# A minibinder against a HicB-family protein from Ruminococcus

## The starting design and its site

The starting design was a helical minibinder of 65 residues, modelled with its second and third helices lying against a predicted nuclease of the RNase H fold, HicB family, from Ruminococcus. All structures and outcomes described here were computed, and none was measured experimentally.

Target, possibly one domain of the protein: MAKYAYPAIFKAEKSGYSVSFPDISGCFTQGDTLEEAKDNSKDALCLMLYDIEEKGEAIPEVSKLKEIQAKCKDIACIINCDTSEYRSHFKKLGLH

Starting binder: MSLLEEIKSLVKSFKNSPPGKKIAKANAKSYERAEKRGDTDSVLPMMKRLLPILKELKEAEEAQQ

Computed backbone of the complex, before any changes:
């Protein structure tokens, strides 16, 4: 059971935003608005960290937001997640 | 059948809205955008993690019938 906070990068595109997490390889999502992209990023982060926890993989180190923002011109912000609530959804459906 | 098509098919087959369905839909859209740009390598790892999770959720849904 853990609470996490990771920086995410929001890249504006013609019709929305693409989201990536520099510390979490392969954790991507998108949204048609910044608000939707932020909401989806929370779910994507939680799902990825849930899978990492279940497989017993090392939890990635967290980069400083200031350092991430210095490397790009895109919007960067911290996304929070709590895998305990997400895990209870899987338990309710009979997954372990 | 491609990874994208498998995920789309599984998402449509659910009677409920299981955890991760919303993100599976969003990631399919991210893949389609990346495909138009010719850059799908960046989005594949998330989809590869999602597929087995969705398969387990579908099996659980079927066992409850």
């Amino acid at each position: 059971m853990a609470k996490y906070a990771y920086p995410a990068i929001f890249k504006a595109e013609k019709s929305g935003y693409s989201v990536s997490f520099p510390d979490i390889s392969g954790c991507f999502t998108q949204g048609d608005t910044l608000e939707e992209a932020k909401d989806n990023s929370k779910d994507a982060l939680c799902l990825m960290l849930y899978d990492i926890e279940e497989k017993g993989e090392a939890i990635p180190e967290v980069s400083k937001l200031k350092e991430i923002q210095a490397k790009c011109k895109d919007i960067a912000c911290i996304i929070n997640c709590d895998t305990s609530e997400y895990r209870s959804h899987f338990k309710k459906l009979g997954l372990h | 059948m491609s990874l994208l098509e498998e995920i789309k098919s599984l998402v449509k087959s659910f009677k409920n809205s299981p955890p991760g369905k919303k993100i599976a839909k969003a990631n399919a859209k991210s893949y389609e955008r990346a495909e138009k740009r010719g850059d799908t390598d960046s989005v594949l790892p998330m989809m590869k993690r999602l597929l087995p999770i969705l398969k387990e959720l579908k099996e659980a849904e079927e066992a409850q019938q």

Binder helix 2 ran from the target's Tyr86 and Phe90, past Asp43, to a strand carrying Phe28, Thr29 and Gln30. Helix 3 covered the target's Leu47 and Met48 and reached Leu93 and Leu95. Each trial mutated the binder and was compared with the parent, the best design up to that point.

## The rim and the two helices

Trial 1 combined Pro19Leu, Ser42Glu and Gln64Asn. Pro19 had rested against target Tyr86, His89, Phe90 and Leu93, while Ser42 grazed Gly26 and Phe28, and Gln64 grazed Leu93. Predicted binding was essentially unchanged, and the parent stayed. Leu19 kept only the target's Tyr86 and His89 and Glu42 met Phe28, so losses and gains may have cancelled.

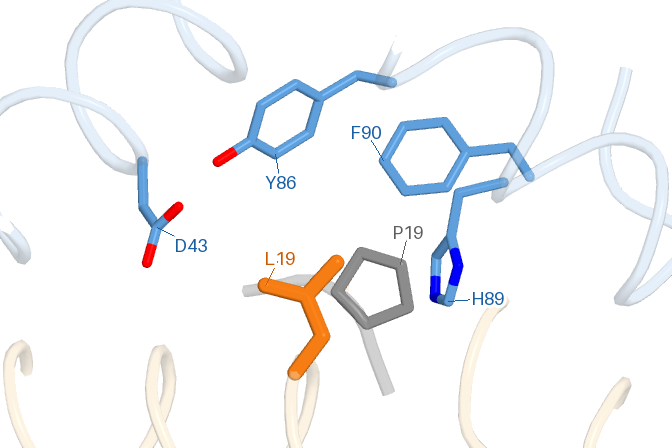
Pro19Leu near target Tyr86, His89 and Phe90, with the old binder laid onto the new pose; close-ups show the old side chain gray, the new one orange and target residues blue. Throughout, dashed lines are the polar contacts of just the one model drawn; the description keeps to bonds found in a majority of the models.

Trial 2 introduced Ala26Phe, Ser42Gly and Arg49Met. Ala26 had skimmed target Thr29, Gln30 and Asn40, Ser42 lay lightly against Phe28, and Arg49 touched Met48 and formed salt bridges with Asp51 and Glu57. By the model, the variant was less likely to bind. It could not be placed reliably, leaving the cause open, although phenylalanine may have been too bulky beside the strand.

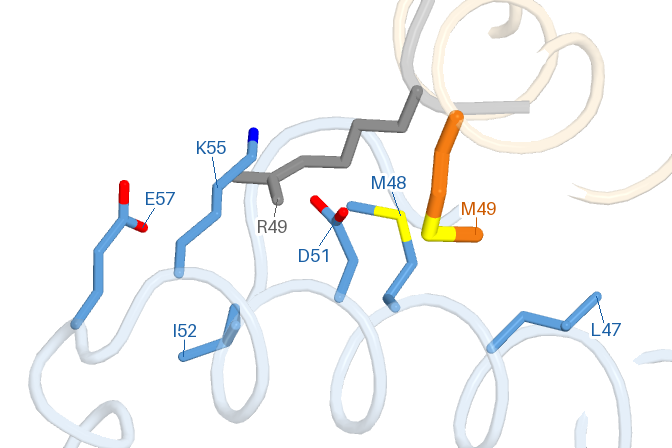
Arg49Met with target Leu47, Met48, Asp51, Lys55 and Glu57.

In trial 3, Pro18Lys, Arg33Ala and Ile53Phe were made together. Pro18 had brushed target Leu93, and Ile53 sat on Leu47 and Asp51. Arg33 had paired with target Glu13 and Asp32 and hydrogen-bonded to Gln30 and the Ser15 backbone. The set was predicted to weaken binding and gave no dependable pose. Alanine cannot maintain that polar network, but the other mutations may also have contributed.

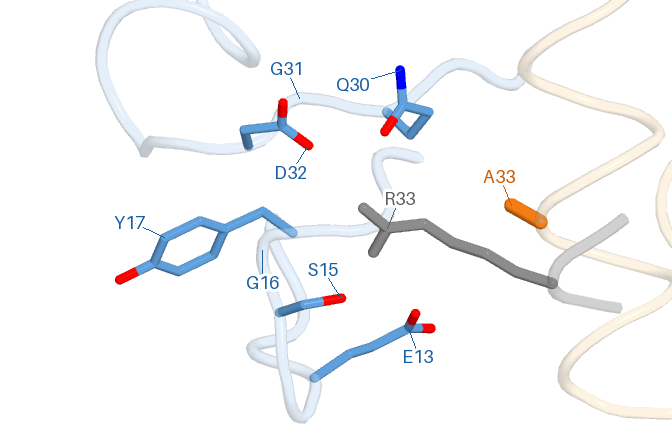
Arg33Ala near target Glu13, Ser15, Gln30 and Asp32, with the variant laid onto the parent's pose.

Trial 4 made Ile23Lys, Lys29Met and Arg37Lys. Ile23 had contacted target Asn40, Asp43 and Ala44, Lys29 touched Gln30 and paired with Asp32, and Arg37 paired with Glu13. This variant was far less likely to bind, by the model, and its position was uncertain. Burying a charge at position 23 and removing one at 29 were both plausible costs.

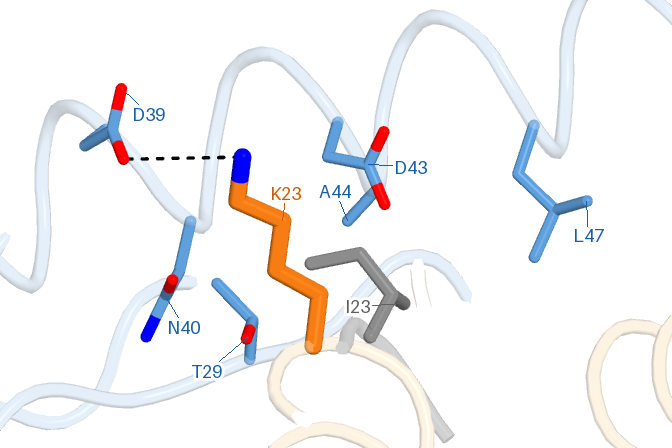
Ile23Lys among target Asn40, Asp43, Ala44 and Leu47.

Trial 5 brought Lys29Trp, Leu50Phe and Ile53Leu, replacing the partner of target Asp32 and two side chains that lay on Leu47. Weaker binding was predicted, with no trustworthy arrangement to inspect. The lost salt bridge or crowding around target Leu47 could have been responsible.

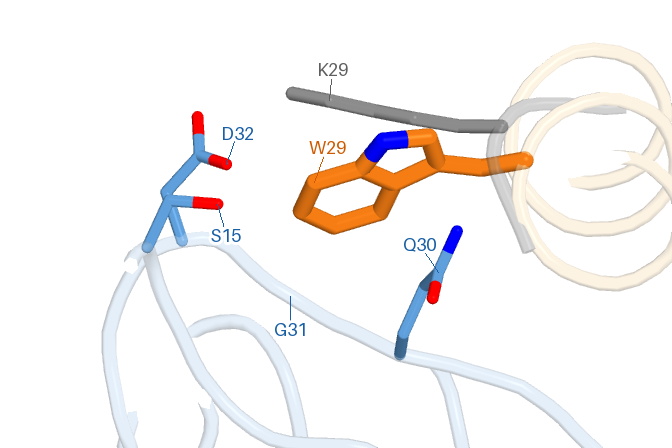
Lys29Trp beside target Ser15, Gln30 and Asp32.

## The central target helix and neighbouring strand

Trial 6 combined Gly20Pro, Ser30Ala and Arg49Leu. Gly20 had scarcely reached target Tyr86, and Ser30 touched Gln30 and hydrogen-bonded to the Thr29 backbone. Arg49, besides its salt bridges, lay near the like charge of target Lys55. The mutations were predicted to strengthen binding, and all were carried forward. Pro20 met target Phe90, Ala30 stayed against Gln30, and Leu49 spread over Leu47, Met48 and Asp51. Binder Asn27 also gained a hydrogen bond to target Thr29. Added nonpolar contact may have outweighed the lost salt bridges, though no mutation was isolated.

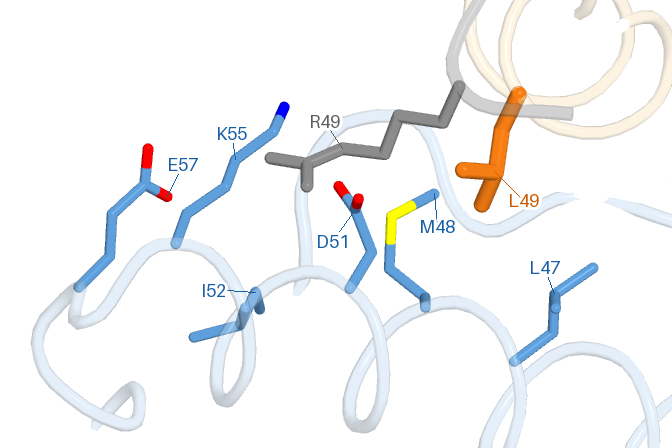
Arg49Leu with target Leu47, Met48, Asp51, Lys55 and Glu57.

Trial 7 tested Lys22Gln, Ala26Glu and Asn27Thr. Lys22 had paired with target Asp43, the Ala26 backbone bonded to Gln30, and Asn27 hydrogen-bonded to Thr29 and the Phe28 backbone. The model judged binding much less likely and found no convincing pose. Threonine may have been too short to reach the strand, and the other mutations made the binder more negative beside an acidic surface.

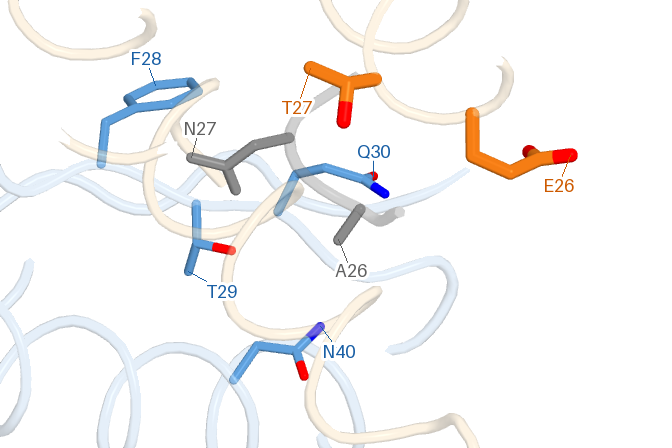
Asn27Thr and Ala26Glu near target Phe28, Thr29, Gln30 and Asn40, with the variant laid onto the parent's pose.

Trial 8 made only Ile23Leu, at a residue that in this parent contacted just target Asp43. It was predicted to strengthen binding and was retained. Leu23 reached target Ala44 as well, and binder Lys22 gained a hydrogen bond to Asn40. Leucine branches farther from the backbone than isoleucine and favors helices, which probably improved the fit.

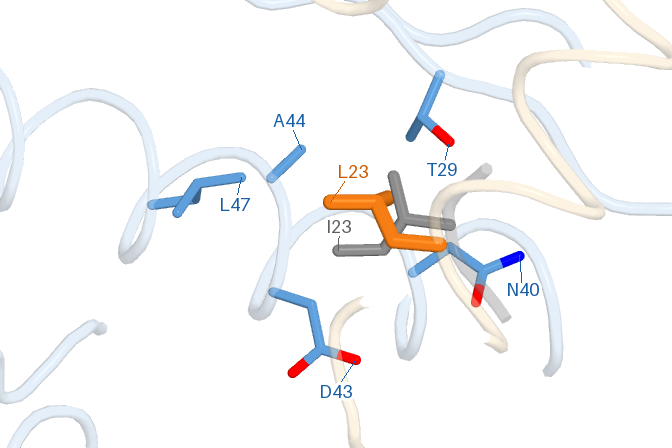
Ile23Leu among target Asn40, Asp43, Ala44 and Leu47.

Trial 9 paired Leu23Trp with Ala60Ser. Leu23 had sat against target Asp43 and Ala44, whereas Ala60 only brushed Leu93. Predicted binding weakened sharply, and the binder could not be positioned with confidence. A space that suited leucine was probably too small for tryptophan, although the serine was not tested separately.

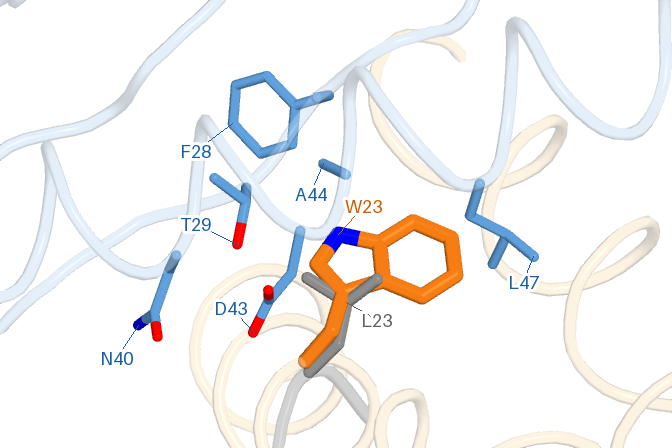
Leu23Trp among target Phe28, Asn40, Asp43, Ala44 and Leu47.

Trial 10 introduced Pro18Tyr, Leu49Glu and Leu57Pro. Pro18 had contacted target Leu93, Leu49 covered Leu47, Met48 and Asp51, and Leu57 touched Leu93 and Leu95. The result was far less likely to bind, by the model. Tyr18 met target Phe90 and Gly94, Glu49 lost Leu47 and sat near the negative Asp51, and Pro57 hardly reached Leu95. Charge repulsion and a proline within helix 3 were both likely penalties.

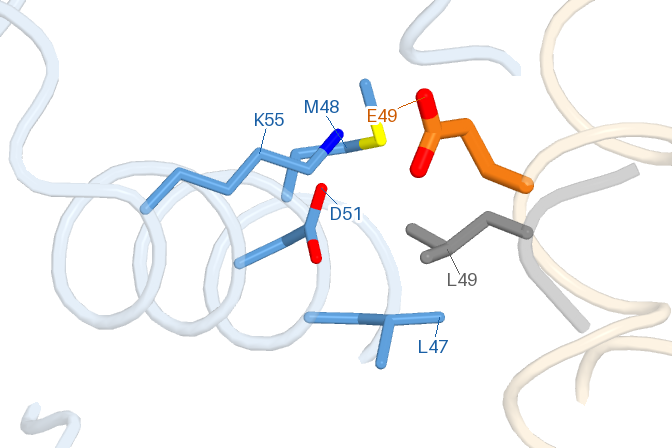
Leu49Glu with target Leu47, Met48, Asp51 and Lys55.

## The acidic face

Trial 11 made Lys22Arg, Ala26Lys and Val43Ala. Lys22 had paired with target Asp39 and Asp43 and hydrogen-bonded to Asn40, the Ala26 backbone bonded to Gln30, and Val43 leaned on Phe28. The model rated this variant more likely to bind, and it became the parent. Lys26 formed a salt bridge with target Glu36 and lay along Asn40, Ala43 kept Phe28, and Arg22 held no persistent contact. Binder Leu23 also reached target Leu47. The new charge pair may have helped, but credit belonged to the set.

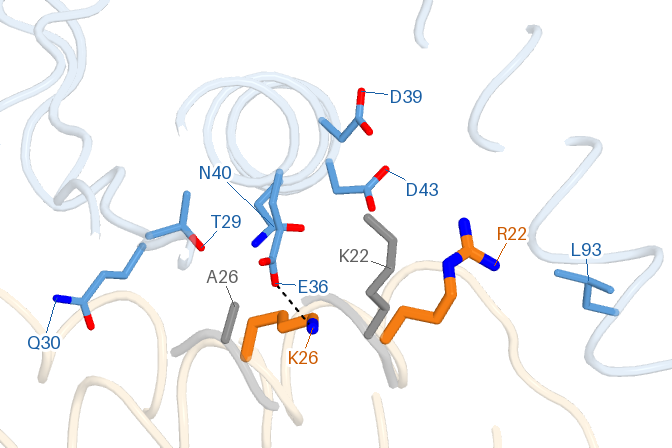
Ala26Lys and Lys22Arg near target Glu36, Asp39, Asn40 and Asp43.

Trial 12 changed only Lys26Arg, at the partner of target Glu36 and Asn40. Much weaker binding was predicted. Arg26 nevertheless kept the salt bridge and added hydrogen bonds to target Asn40 and Gln30, and binder Arg22 paired with Asp43. Binder Asn27 lost its bond to the target Phe28 backbone, hinting at a disturbed fit, but the contacts did not explain so large a decline.

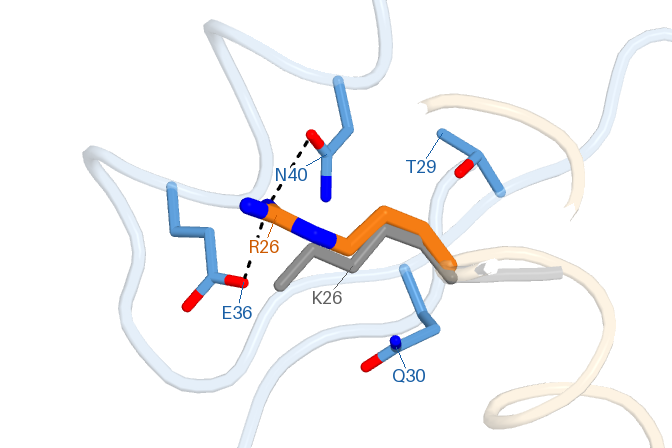
Lys26Arg with target Thr29, Gln30, Glu36 and Asn40.

## The aromatic patch and flanking contacts

Trial 13 combined Pro19Leu with Asp39Arg. Pro19 had touched target Tyr86 and His89, while binder Asp39 had no lasting contact. The pair was predicted to weaken binding greatly. The binder shifted, placing Leu19 against target His89 and Phe90 and drawing Leu23 away from Ala44, while Arg39 found no steady partner. Because Pro19Leu had been tolerated in trial 1, the cause may have been Asp39Arg or the changed surroundings, now including binder Pro20.

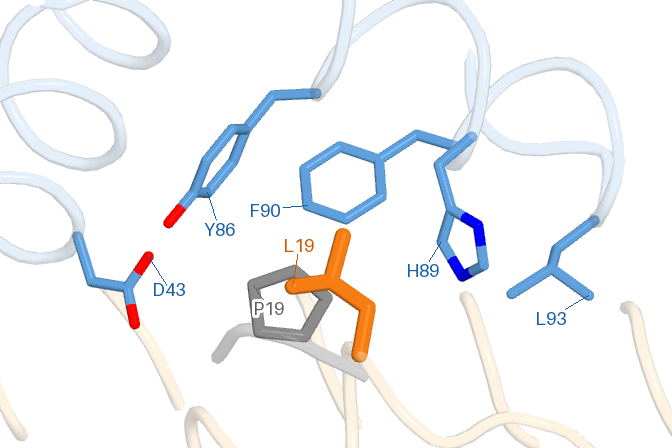
Pro19Leu near target Tyr86, His89, Phe90 and Leu93.

In trial 14, Leu57Ser alone replaced a side chain resting on target Phe90. The model made binding far less likely. Ser57 only skimmed target His89 and Leu93, and the distant binder Asn27 lost both hydrogen bonds to the strand. A large nonpolar residue here seemed to steady the wider interface.

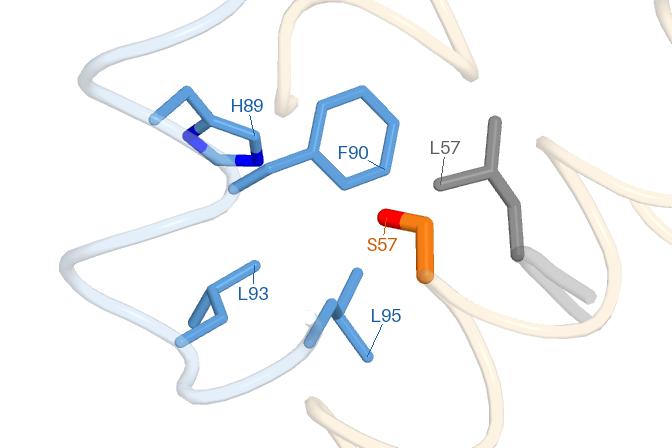
Leu57Ser near target His89, Phe90, Leu93 and Leu95.

Trial 15 tested Lys26Leu alone, again at the residue contacting target Glu36 and Asn40. A large loss in binding was predicted. Leu26 still touched target Asn40 but could not pair with Glu36, and binder Asn27 lost Thr29. Taken with trial 12, this suggested that both the charge and the slender shape of lysine mattered.

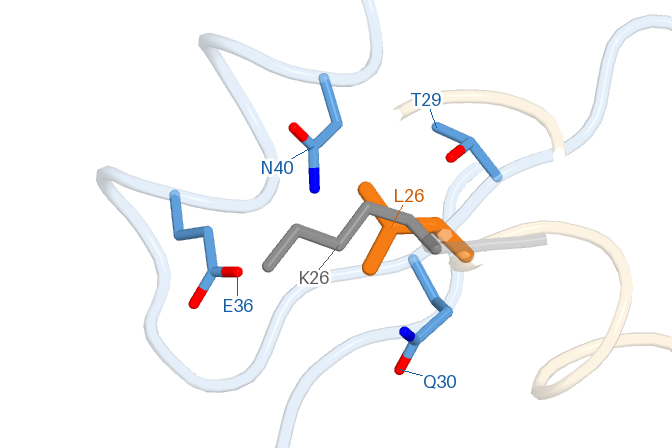
Lys26Leu with target Thr29, Gln30, Glu36 and Asn40.

Trial 16 made two loop mutations, Asn16Val and Ser42Glu, at residues touching target Leu93 and Phe28, respectively. Together they were predicted to strengthen binding and were kept. Both contacts persisted, and binder Arg22 gained a salt bridge with target Asp43. Valine may have suited the nonpolar Leu93 better than asparagine did, but neither mutation was isolated, and Ser42Glu had also appeared in the neutral trial 1.

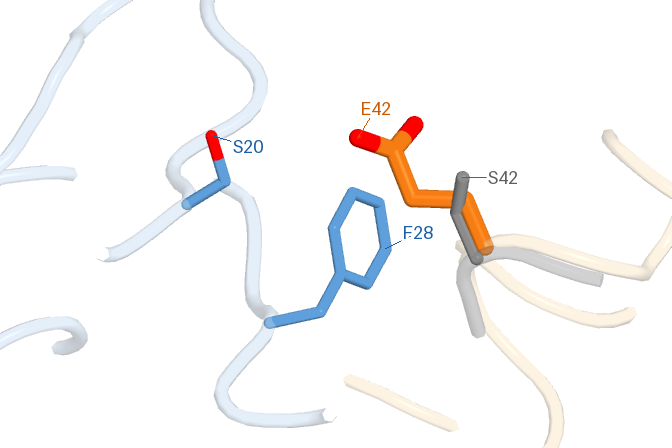
Ser42Glu beside target Ser20 and Phe28.

## The resulting complex

The trial 16 design was the best overall, with a confidently modelled interface, and was far more likely than the start to bind, by the model. It carried Asn16Val, Gly20Pro, Lys22Arg, Ile23Leu, Ala26Lys, Ser30Ala, Ser42Glu, Val43Ala and Arg49Leu.

Final binder: MSLLEEIKSLVKSFKVSPPPKRLAKKNAKAYERAEKRGDTDEALPMMKLLLPILKELKEAEEAQQ

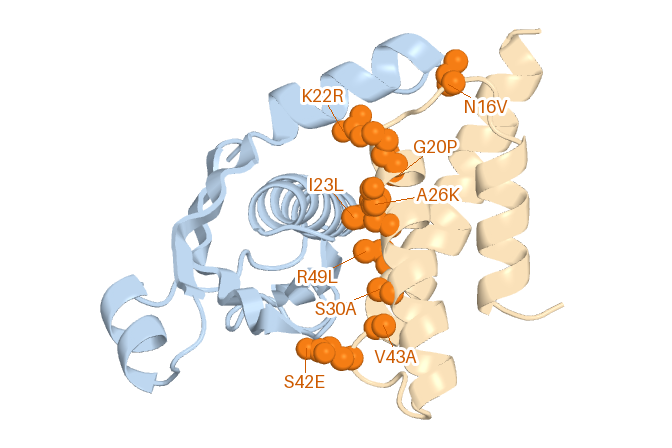
The whole final complex, with the target pale blue, the binder pale orange and side chains that differ from the start shown as orange spheres.

## What this target wants

The predictions favored nonpolar cover of two target patches. Binder Leu23, Met46, Leu49, Leu50 and Ile53 lay over the helix bearing target Ala44, Leu47 and Met48. Binder Val16, Pro18, Pro19, Pro20 and Leu57 covered the patch formed by target Tyr86, His89, Phe90, Leu93 and Leu95. Single mutations supported leucine at binder positions 23 and 57.

On the polar face, the clearest preference was for lysine at binder position 26, opposite target Glu36. The favored design also paired binder Arg22 and Lys29 with target Asp43 and Asp32, and kept Asn27 hydrogen-bonded to the target strand.

The model disfavored arginine or leucine at binder position 26 and serine at 57. Evidence from combined mutations argued, less firmly, against lysine or tryptophan at 23, glutamate at 49, proline at 57, and replacing Asn27, Lys29 or Arg33. Extra hydrogen bonds alone did not guarantee stronger predicted binding.